# Side-chain replacements in a nanobody against an acyl-CoA dehydrogenase

The target is an acyl-CoA dehydrogenase from Actinomycetota, possibly a single domain of the enzyme.

Target sequence: MTLTELQPEPVELLGAACSRATSLIGPDLAALVSARITATLSGVPSTLDGDGLDDRDRDCLALVDQMLIDVASVSDATVASAARHFDSGGLSDFVTATYVTEARIRLGIAADLLLGGMA

Starting nanobody, numbered sequentially along the chain: QVQLVESGGGLVQAGGSLRLACIASGRHFSLYSMAWFRQAPGKEREFVAAILWIGGRTYYGESVKGRFTISRDNAKNTVYLQMNRLKPEDTAVYFCAASLSSGLLVLLPGLFDFWGQGTQVTVSS

Predicted complex (target, then binder):
């Protein structure tokens, strides 16, 4: 069984959600978030451009890191540091984008495990 | 915003070769998995090849395996498709695409965030 044989409508809808999330937060931040989540879930150190991150990038990635550990324990200070970079509703958009990005990455890991053998 | 521009398409006789290039604008090209898809008239878009951002692993569609080679140059923000031993069945519009996905998800066009306009490849018999 291959991914093309499954043709699953939920995968297409997830793709649309991820494209919308990228549009909402911008492709640069979306790429950084995706790379950070991938590194964390794969158990490898995150690699980033040495001098390519600004304060917004760092504050947002710190929030992502805490969300991946335990969202219920995210500190007010971590939330505030990220929130200062967004207007009304922007932090909510960022948090939503982070979750749909994580879902796509976890689906990729699961697909490789369950449908592996294509490589 | 990420924009993808394909080049290198054209008319070639069966058995010939072409090399497609796709240049990406924007930052963090090295964090995107890149792929080529193709679409012949009246057919569904078909996966051709992908190169993952992490580890550089490659995947190929069964109909092109052994004949096509995907590669990337992160310093030039460019992905390439070397197409050898071309057949009339390879005639299609070839699209470059970029995704933040990895693994087998790069076979699915619905999970690609950015697409080029396409370049026509025509293989005469």
């Amino acid at each position: 069984m291959t991914l093309t044989e499954l043709q699953p409508e939920p995968v297409e809808l997830l793709g649309a959600a991820c494209s919308r999330a990228t549009s909402l937060i911008g492709p640069d931040l979306a790429a950084l978030v995706s790379a950070r989540i991938t590194a964390t879930l794969s158990g490898v150190p995150s690699t980033l451009d040495g001098d390519g991150l600004d304060d917004r990038d760092r504050d947002c990635l710190a929030l992502v890191d805490q969300m991946l550990i335990d969202v219920a324990s995210v500190s007010d200070a971590t939330v505030a540091s990220a929130a200062r970079h967004f207007d009304s509703g922007g932090l909510s958009d960022f948090v939503t984008a982070t979750y749909v990005t994580e879902a796509r990455i976890r689906l990729g890991i699961a697909a490789d495990l369950l449908l592996g053998g294509m490589a | 915003q990420v924009q993808l521009v394909e080049s290198g398409g054209g008319l070639v006789q069966a058995g010939g070769s072409l090399r497609l290039a796709c240049i990406a604008s924007g930052r963090h090209f090295s964090l995107y998995s890149m792929a080529w898809f193709r679409q012949a008239p009246g057919k569904e878009r078909e996966f051709v090849a992908a190169i993952l951002w992490i580890g550089g692993r490659t995947y190929y569609g069964e109909s092109v395996k052994g004949r096509f080679t995907i590669s990337r140059d992160n310093a030039k923000n460019t992905v390439y498709l070397q197409m050898n031993r071309l057949k009339p069945e390879d005639t299609a519009v070839y699209f470059c695409a970029a995704s933040l996905s990895s693994g087998l998800l790069v076979l699915l066009p619905g999970l690609f965030d950015f697409w080029g306009q396409g370049t026509q490849v025509t293989v005469s018999s």

All structures and binding outcomes here are computed predictions, and none has been checked by experiment.

## Leu105 to Met

The first mutant changes the nanobody's Leu105 to Met. This CDR3 leucine rests against target Leu107 and Gly108. The mutant underperforms in silico, so Leu stays. Met keeps both contacts and also reaches target Leu3, but its flexible chain may fit this helical surface less snugly than a branched leucine.

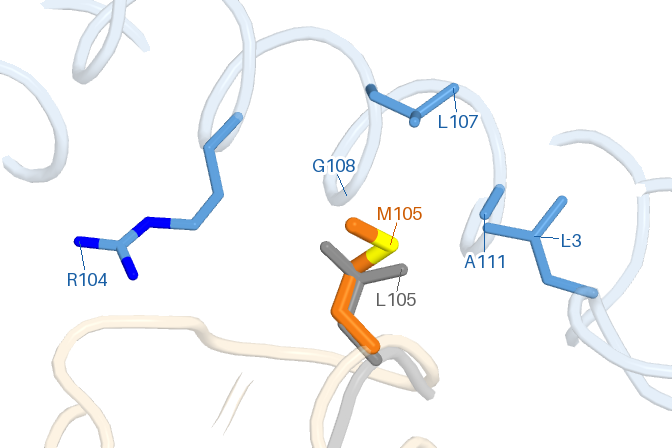
Leu105 to Met near target Leu3, Leu107 and Gly108, with the old side chain gray, the new one orange and target residues blue. The close-ups each come from a single predicted structure, whose polar contacts are dashed; a bond that most other predictions lack is treated as absent in the text.

## Tyr32 to Phe and Gly110 to Ser

Tyr32 in CDR1 lies against target Ala31, while Gly110 in CDR3 only grazes target Gly15. Replacing them with Phe and Ser is expected to enhance affinity, and this mutant becomes the best design so far.

Phe32 keeps the alanine contact without a hydroxyl, and Ser110 meets target Glu12. The nanobody's Tyr59 loses its contact with target Ala119. A less polar ring or a better-seated CDR3 could explain the gain, but neither replacement can be credited alone.

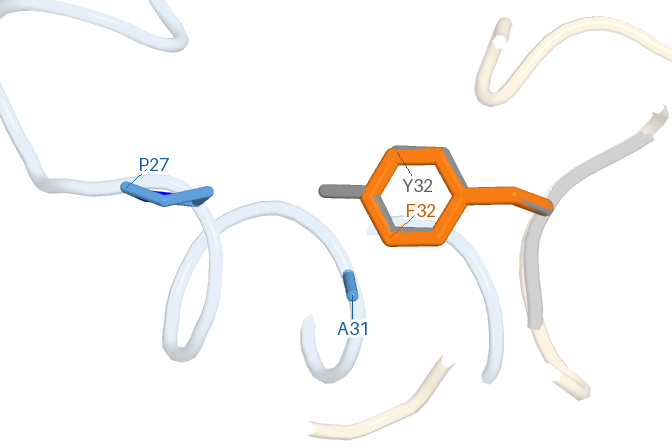
Tyr32 to Phe beside target Pro27 and Ala31.

## Ser99 to Asp

Ser99 in CDR3 makes only faint contact with target Arg104. Changing it to Asp is predicted to be strongly deleterious, and no reliable complex emerges. Although the charges are complementary, the nanobody's Asp113 already forms a salt bridge with that arginine. Another carboxylate may be costly to bury or may distort the loop.

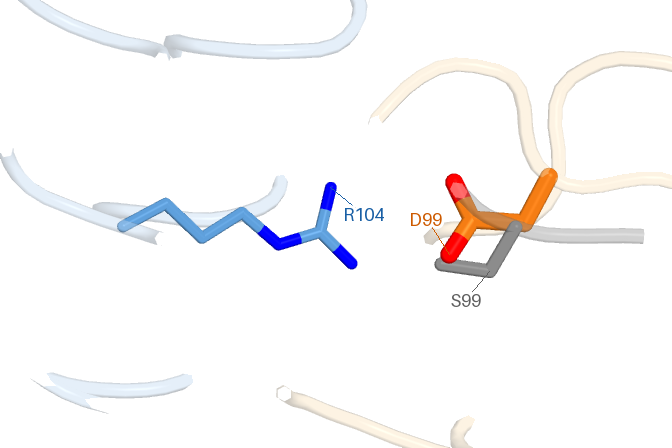
Ser99 to Asp beside target Arg104.

## Ser110 to Lys

This mutant puts Lys in place of Ser110, which sits against target Glu12. The predicted effect is negative, and Ser is retained. Lys still touches the glutamate but forms no salt bridge, so it probably brings length and flexibility without an electrostatic reward.

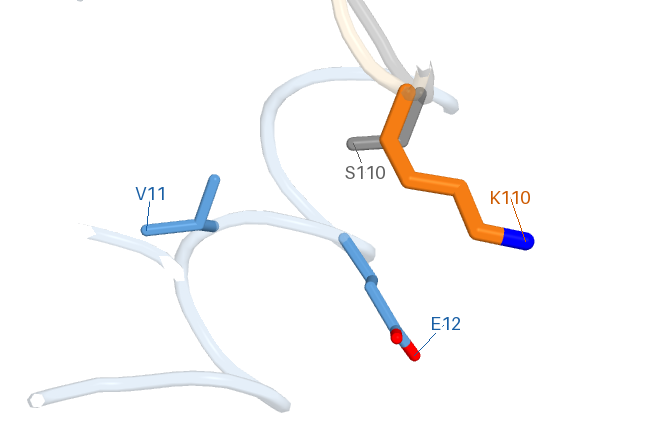
Ser110 to Lys near target Val11 and Glu12.

## Ser101 to Gly

Ser101, in CDR3, just brushes target Arg104. With Gly here, the nanobody is a much poorer predicted binder, and its placement on the target becomes uncertain. So light a contact hardly explains the loss. More likely, glycine's backbone freedom loosens the loop that presents the neighboring contact residues.

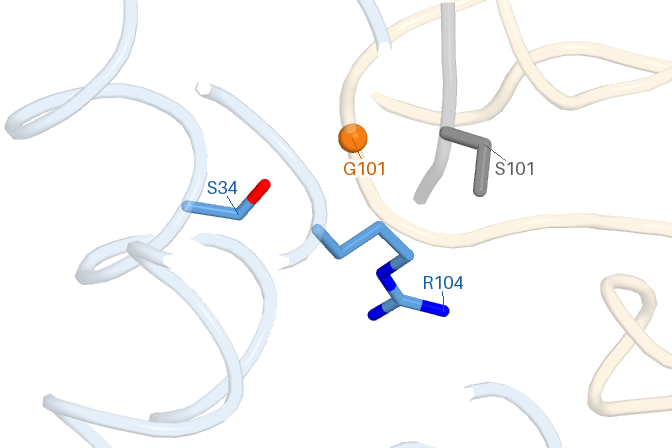
Ser101 to Gly, overlaid on the earlier design's binding position, with target Ser34 and Arg104.

## Phe32 to Met

Here Phe32, the CDR1 ring resting on target Ala31, becomes Met. The mutant underperforms badly in silico and has no dependable binding geometry. Both Tyr and Phe support a complex, which suggests that this position needs a flat, rigid ring and that hydrophobicity alone is insufficient.

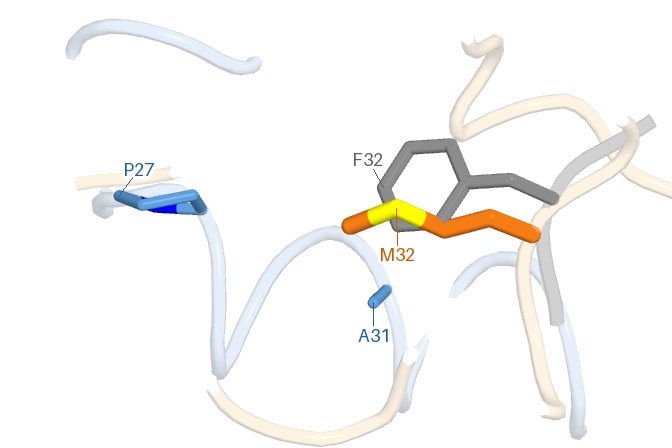
Phe32 to Met near target Pro27 and Ala31.

## Gly103 to His

Gly103 in CDR3 passes close to target Asp112, scarcely touching it. Replacing it with His is expected to reduce affinity sharply, and no convincing complex is found. The loop may run too near the target helix to admit a side chain, or may need a backbone conformation that favors glycine.

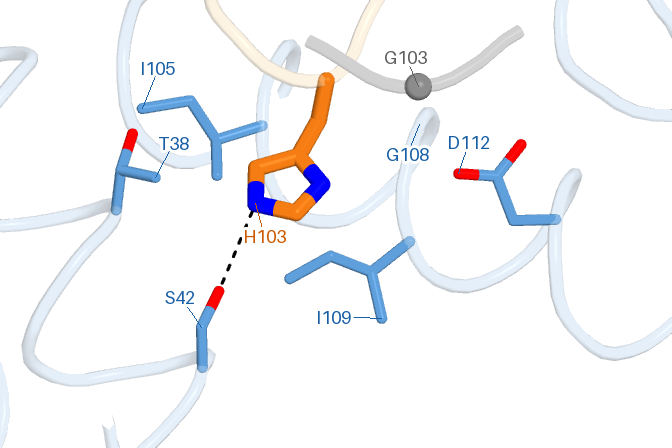
Gly103 to His among target Thr38, Ser42, Gly108, Ile109 and Asp112.

## Leu104 to Trp and Leu108 to Arg

Two CDR3 leucines change together. Leu104, which becomes Trp, contacts target Leu115 and hydrogen-bonds through its backbone to target Asp112. Leu108, which becomes Arg, leans on target Leu3.

The predicted effect is strongly negative, with no trustworthy arrangement of the two proteins. A bulky indole could displace the backbone hydrogen bond, and a charged arginine could suit the nonpolar surface poorly. Either or both may be responsible.

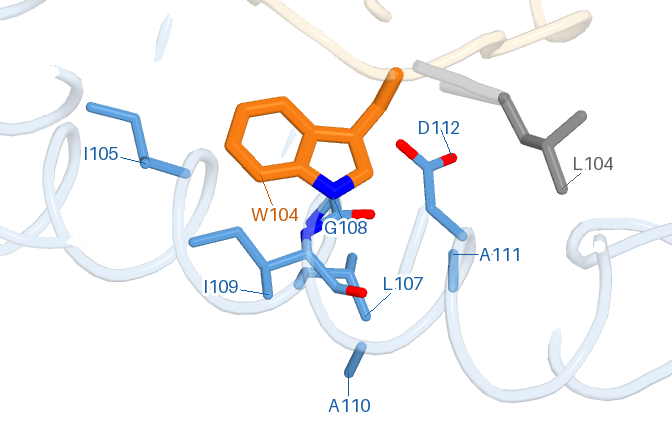
Leu104 to Trp, overlaid on the earlier design's binding position, near target Gly108, Ala111 and Asp112.

## Ser101 to Trp

Ser101, with its glancing contact to target Arg104, now gives way to Trp. The replacement is predicted to be neutral and is not carried forward.

The indole settles against target Leu14, Cys18, Arg104 and Leu107. The nanobody's Leu100 gains a backbone hydrogen bond to target Arg104, and its Asp113 packs against target Ser19. However, nanobody Leu100, Leu105 and Ser110 lose their packing with target Ser34, Gly108 and Glu12, respectively. There is apparently room for a large residue, but filling it seems to trade old contacts for new ones.

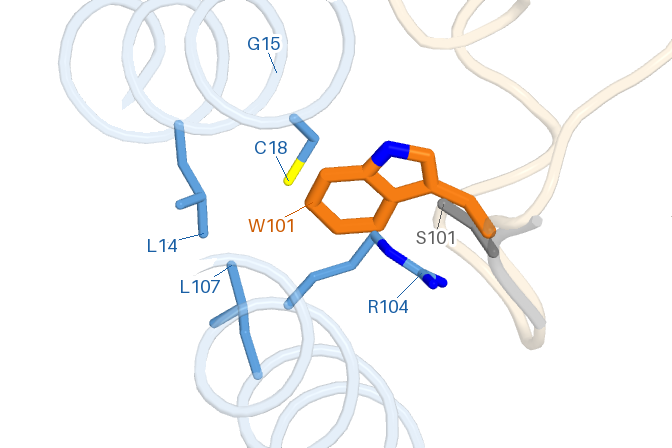
Ser101 to Trp among target Leu14, Gly15, Cys18, Arg104 and Leu107.

## Ser101 to Ala

This mutant swaps the same serine, at the edge of target Arg104, for Ala. It outperforms the serine version in silico and takes over as the best design so far.

Ala101 itself still makes little contact. Around it, the nanobody's Leu100 gains a backbone hydrogen bond to target Arg104 and its Leu111 packs against that arginine, while its Asp113 gives up the salt bridge. Alanine plausibly restrains the backbone better than glycine, avoids burying serine's hydroxyl, and disturbs its neighbors less than tryptophan.

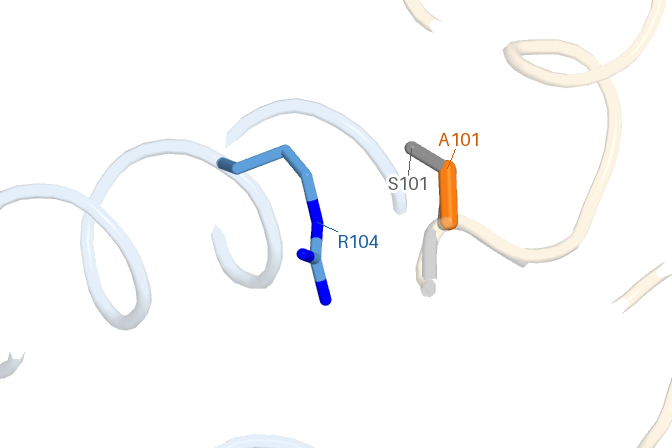
Ser101 to Ala beside target Arg104.

## Leu52 to Asn and Ala101 to Ser

Leu52 in CDR2, which has no persistent contact with the target, becomes Asn. At the same time Ala101, lightly touching target Arg104, returns to Ser. The pair is predicted to be severely deleterious, and the complex is no longer well defined.

This mutant differs from the earlier Ser101 design only at position 52, so Asn52 appears to cause most of the damage. Leu52 may support the binding loops from within the nanobody, a role that a polar amide would fill poorly.

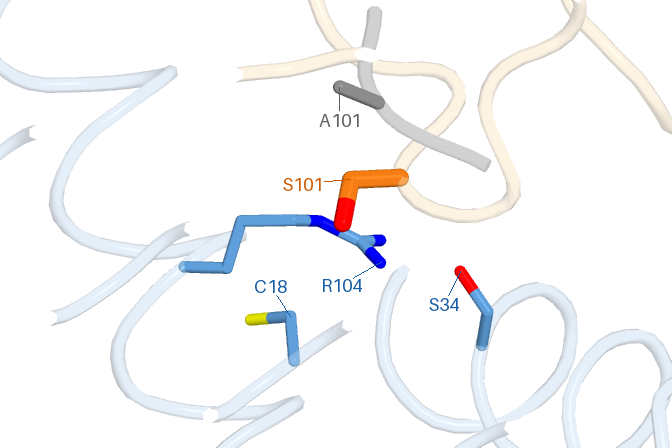
Ala101 to Ser, overlaid on the earlier design's binding position, with target Cys18, Ser34 and Arg104.

## Ser110 to Ala

Ser110, lying against target Glu12, is trimmed to Ala. The result is a better predicted binder, and it is now the best design so far.

Ala110 only skims target Val11, Glu12 and Gly15. The nanobody's Leu108 gains contact with target Val11, while its Leu111 leaves target Arg104. Taken with the Lys result, this suggests that a small, nonpolar residue lets the loop settle against the helix.

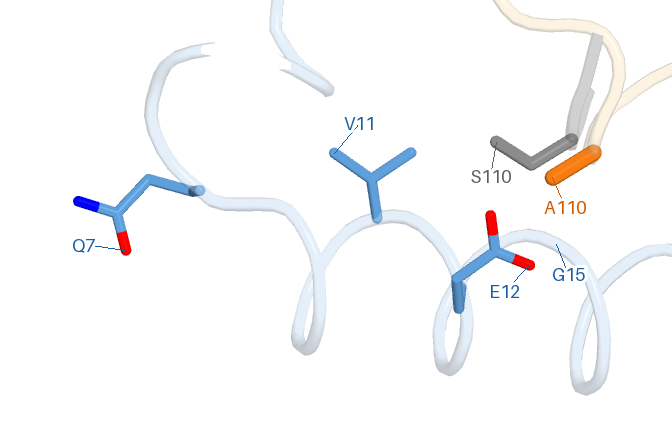
Ser110 to Ala near target Gln7, Val11, Glu12 and Gly15.

## Leu105 to Trp

The nanobody's Leu105, which at this stage rests on target Gly108, becomes Trp. This is expected to reduce affinity greatly, and no credible binding mode results. Glycine leaves a shallow hollow on a helix, and leucine may match it in a way that neither flexible Met nor bulky Trp can.

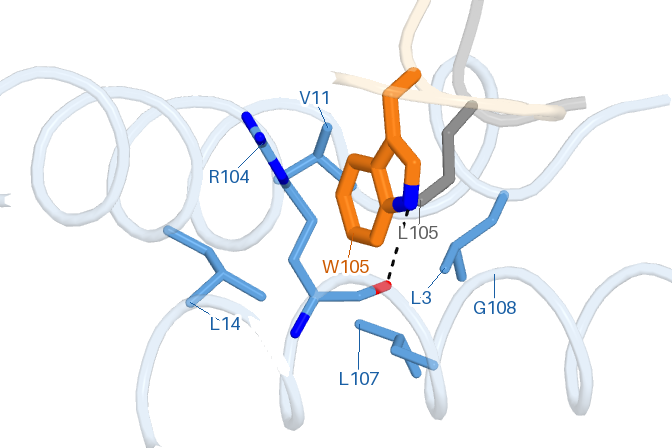
Leu105 to Trp near target Leu3, Val11, Leu14, Leu107 and Gly108.

## Leu108 to Tyr

Leu108 in CDR3 covers target Leu3, Thr4 and Val11. With Tyr in its place, the mutant performs about the same in silico, so Leu remains.

Tyr keeps the contacts with target Leu3 and Val11, loses Thr4, and hydrogen-bonds to the backbone of Leu3. Nanobody Ala110 and Leu111 also pack against target Val11 and Arg104, respectively. The site seems able to accommodate a ring, though the new hydrogen bond may do little more than replace one with water.

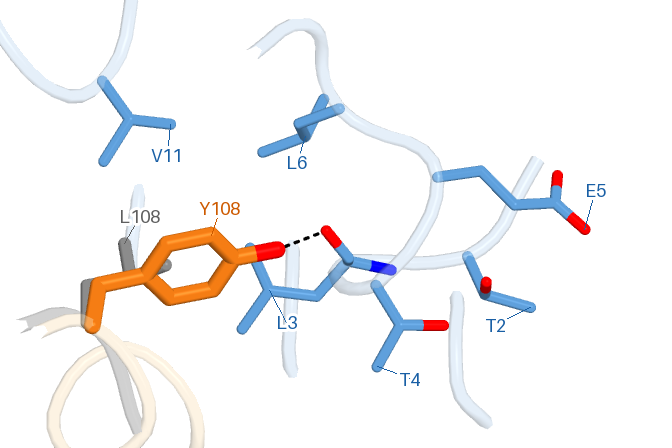
Leu108 to Tyr near target Leu3, Thr4, Leu6 and Val11.

## Leu100 to Asn and Leu107 to Asn

Both of these CDR3 leucines become Asn. Leu100 nestles against target Ala30, Ala31 and Ser34 and makes a backbone hydrogen bond to target Arg104, whereas the nanobody's Leu107 has no lasting target contact.

The mutant is a far poorer predicted binder and cannot be placed reliably on the target. Putting an amide against the alanine patch is a plausible cause, but Asn107 could also upset the loop's internal packing, and the two effects cannot be separated.

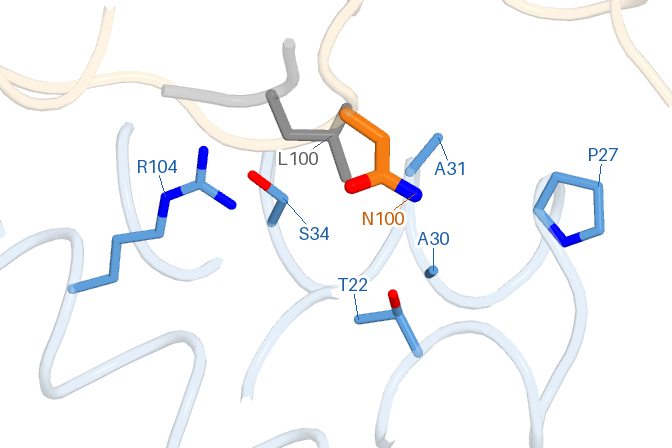
Leu100 to Asn near target Ala30, Ala31, Ser34 and Arg104.

## Leu31 to Tyr and Leu100 to Met

The nanobody's Leu31, in CDR1, touches target Ala31 and Ala35, and its Leu100 adjoins it on target Ala30, Ala31 and Ser34. Changing them to Tyr and Met, respectively, has a large negative predicted effect.

Tyr31 keeps target Ala35 but exchanges Ala31 for Leu48. Met100 retains the packing, although its backbone hydrogen bond moves from target Arg104 to Ser34. Nanobody Leu104 and Leu107 gain packing with target Asp112 and Leu3, respectively. However, nanobody Asp113 loses target Ser19 and its hydrogen bond to Thr22, and nanobody Phe114 also leaves that threonine. The pair seems to pull the end of CDR3 away from the target, though neither replacement can be singled out.

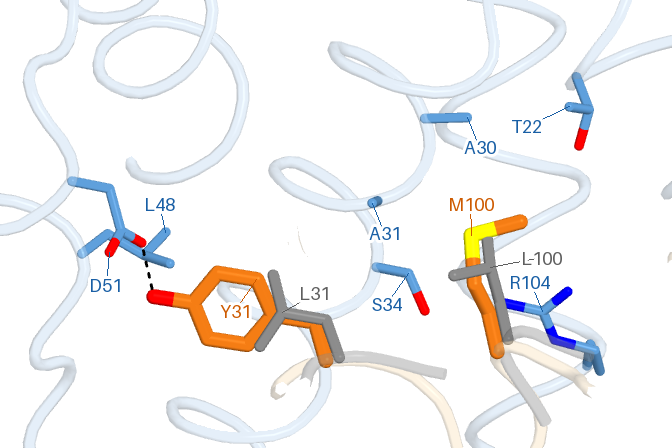
Leu31 to Tyr and Leu100 to Met, with target Thr22, Ala30, Ala31, Ser34, Leu48 and Arg104.

## His28 to Tyr

His28 in CDR1 lies across target Asp28, Ala31 and Leu32. Replacing it with Tyr is expected to leave affinity about unchanged, and His is kept. Tyr touches the same residues, while the nanobody's Leu104 adds packing against target Asp112. Either ring appears to cover this patch adequately.

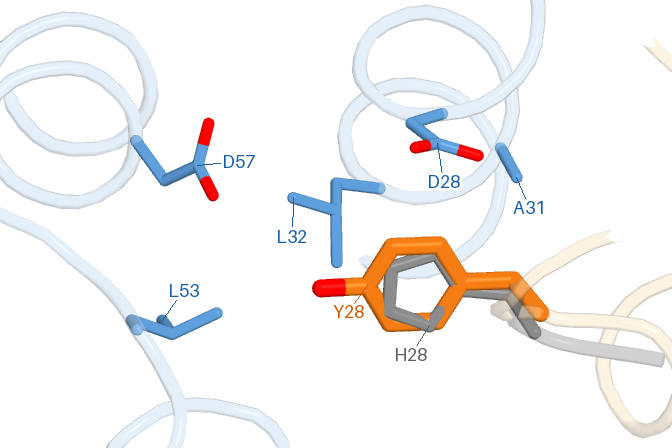
His28 to Tyr near target Asp28, Ala31 and Leu32.

## Gly103 to Leu

This mutant places Leu at Gly103, which has only marginal contact with target Asp112. It underperforms by a wide margin in silico, yielding no well-determined complex. Since polar His and nonpolar Leu fare alike, the obstacle is probably space or backbone geometry.

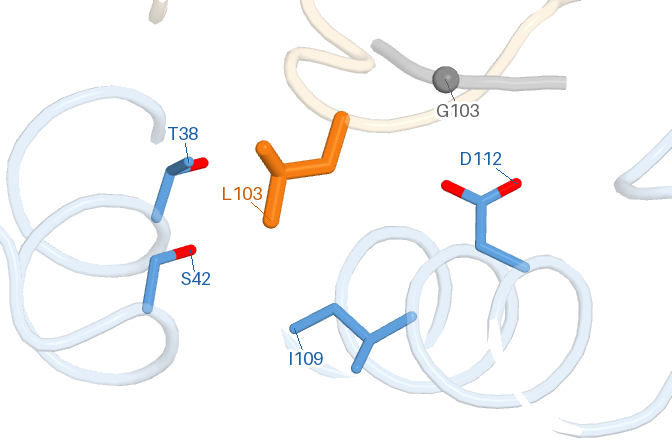
Gly103 to Leu among target Thr38, Ser42, Ile109 and Asp112.

## The resulting design and what the target favors

The best design overall carries Tyr32 to Phe, Ser101 to Ala and Gly110 to Ala, the last by way of Ser. It is a far better predicted binder than the starting nanobody, and its interface is modelled with confidence.

Final sequence: QVQLVESGGGLVQAGGSLRLACIASGRHFSLFSMAWFRQAPGKEREFVAAILWIGGRTYYGESVKGRFTISRDNAKNTVYLQMNRLKPEDTAVYFCAASLASGLLVLLPALFDFWGQGTQVTVSS

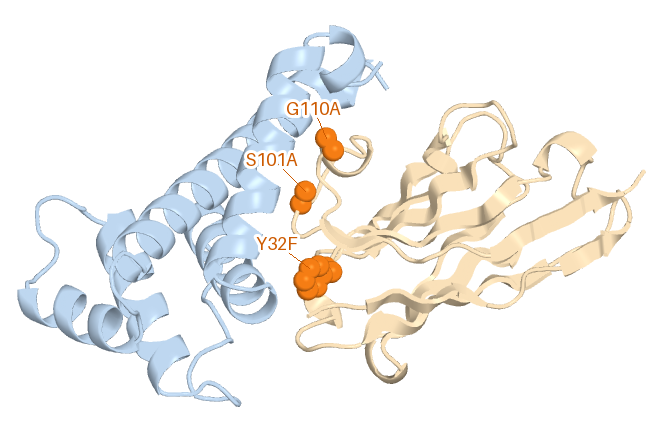
The whole final complex, with the target pale blue, the nanobody pale orange and side chains that differ from the start shown as orange spheres.

The predictions favor largely nonpolar side chains fitted closely to the target's helices. Nanobody His28, Leu31, Phe32 and Leu100 converge on target Ala31, with Trp53 alongside on target Ala35 and Thr38. Position 32 appears to need a ring, and position 28 accepts His or Tyr. Leucine is the safest choice at 31, 100 and 104, although these were changed only in paired replacements.

Further along CDR3, Leu105 suits target Gly108, and either Leu or Tyr at 108 covers target Leu3 and Val11. Nanobody Asp113 and Phe114, never replaced, meet target Thr22. Backbone hydrogen bonds run from nanobody Leu100 to target Arg104 and from nanobody Leu104 to target Asp112.

Nanobody positions with little direct contact also matter: the predictions favor Ala at 101 and 110, Gly at 103 and Leu at 52. They argue against Gly at 101, bulk at 103, Met or Trp at 105, and charges such as Asp99 or Lys110, even with an opposite charge nearby on the target.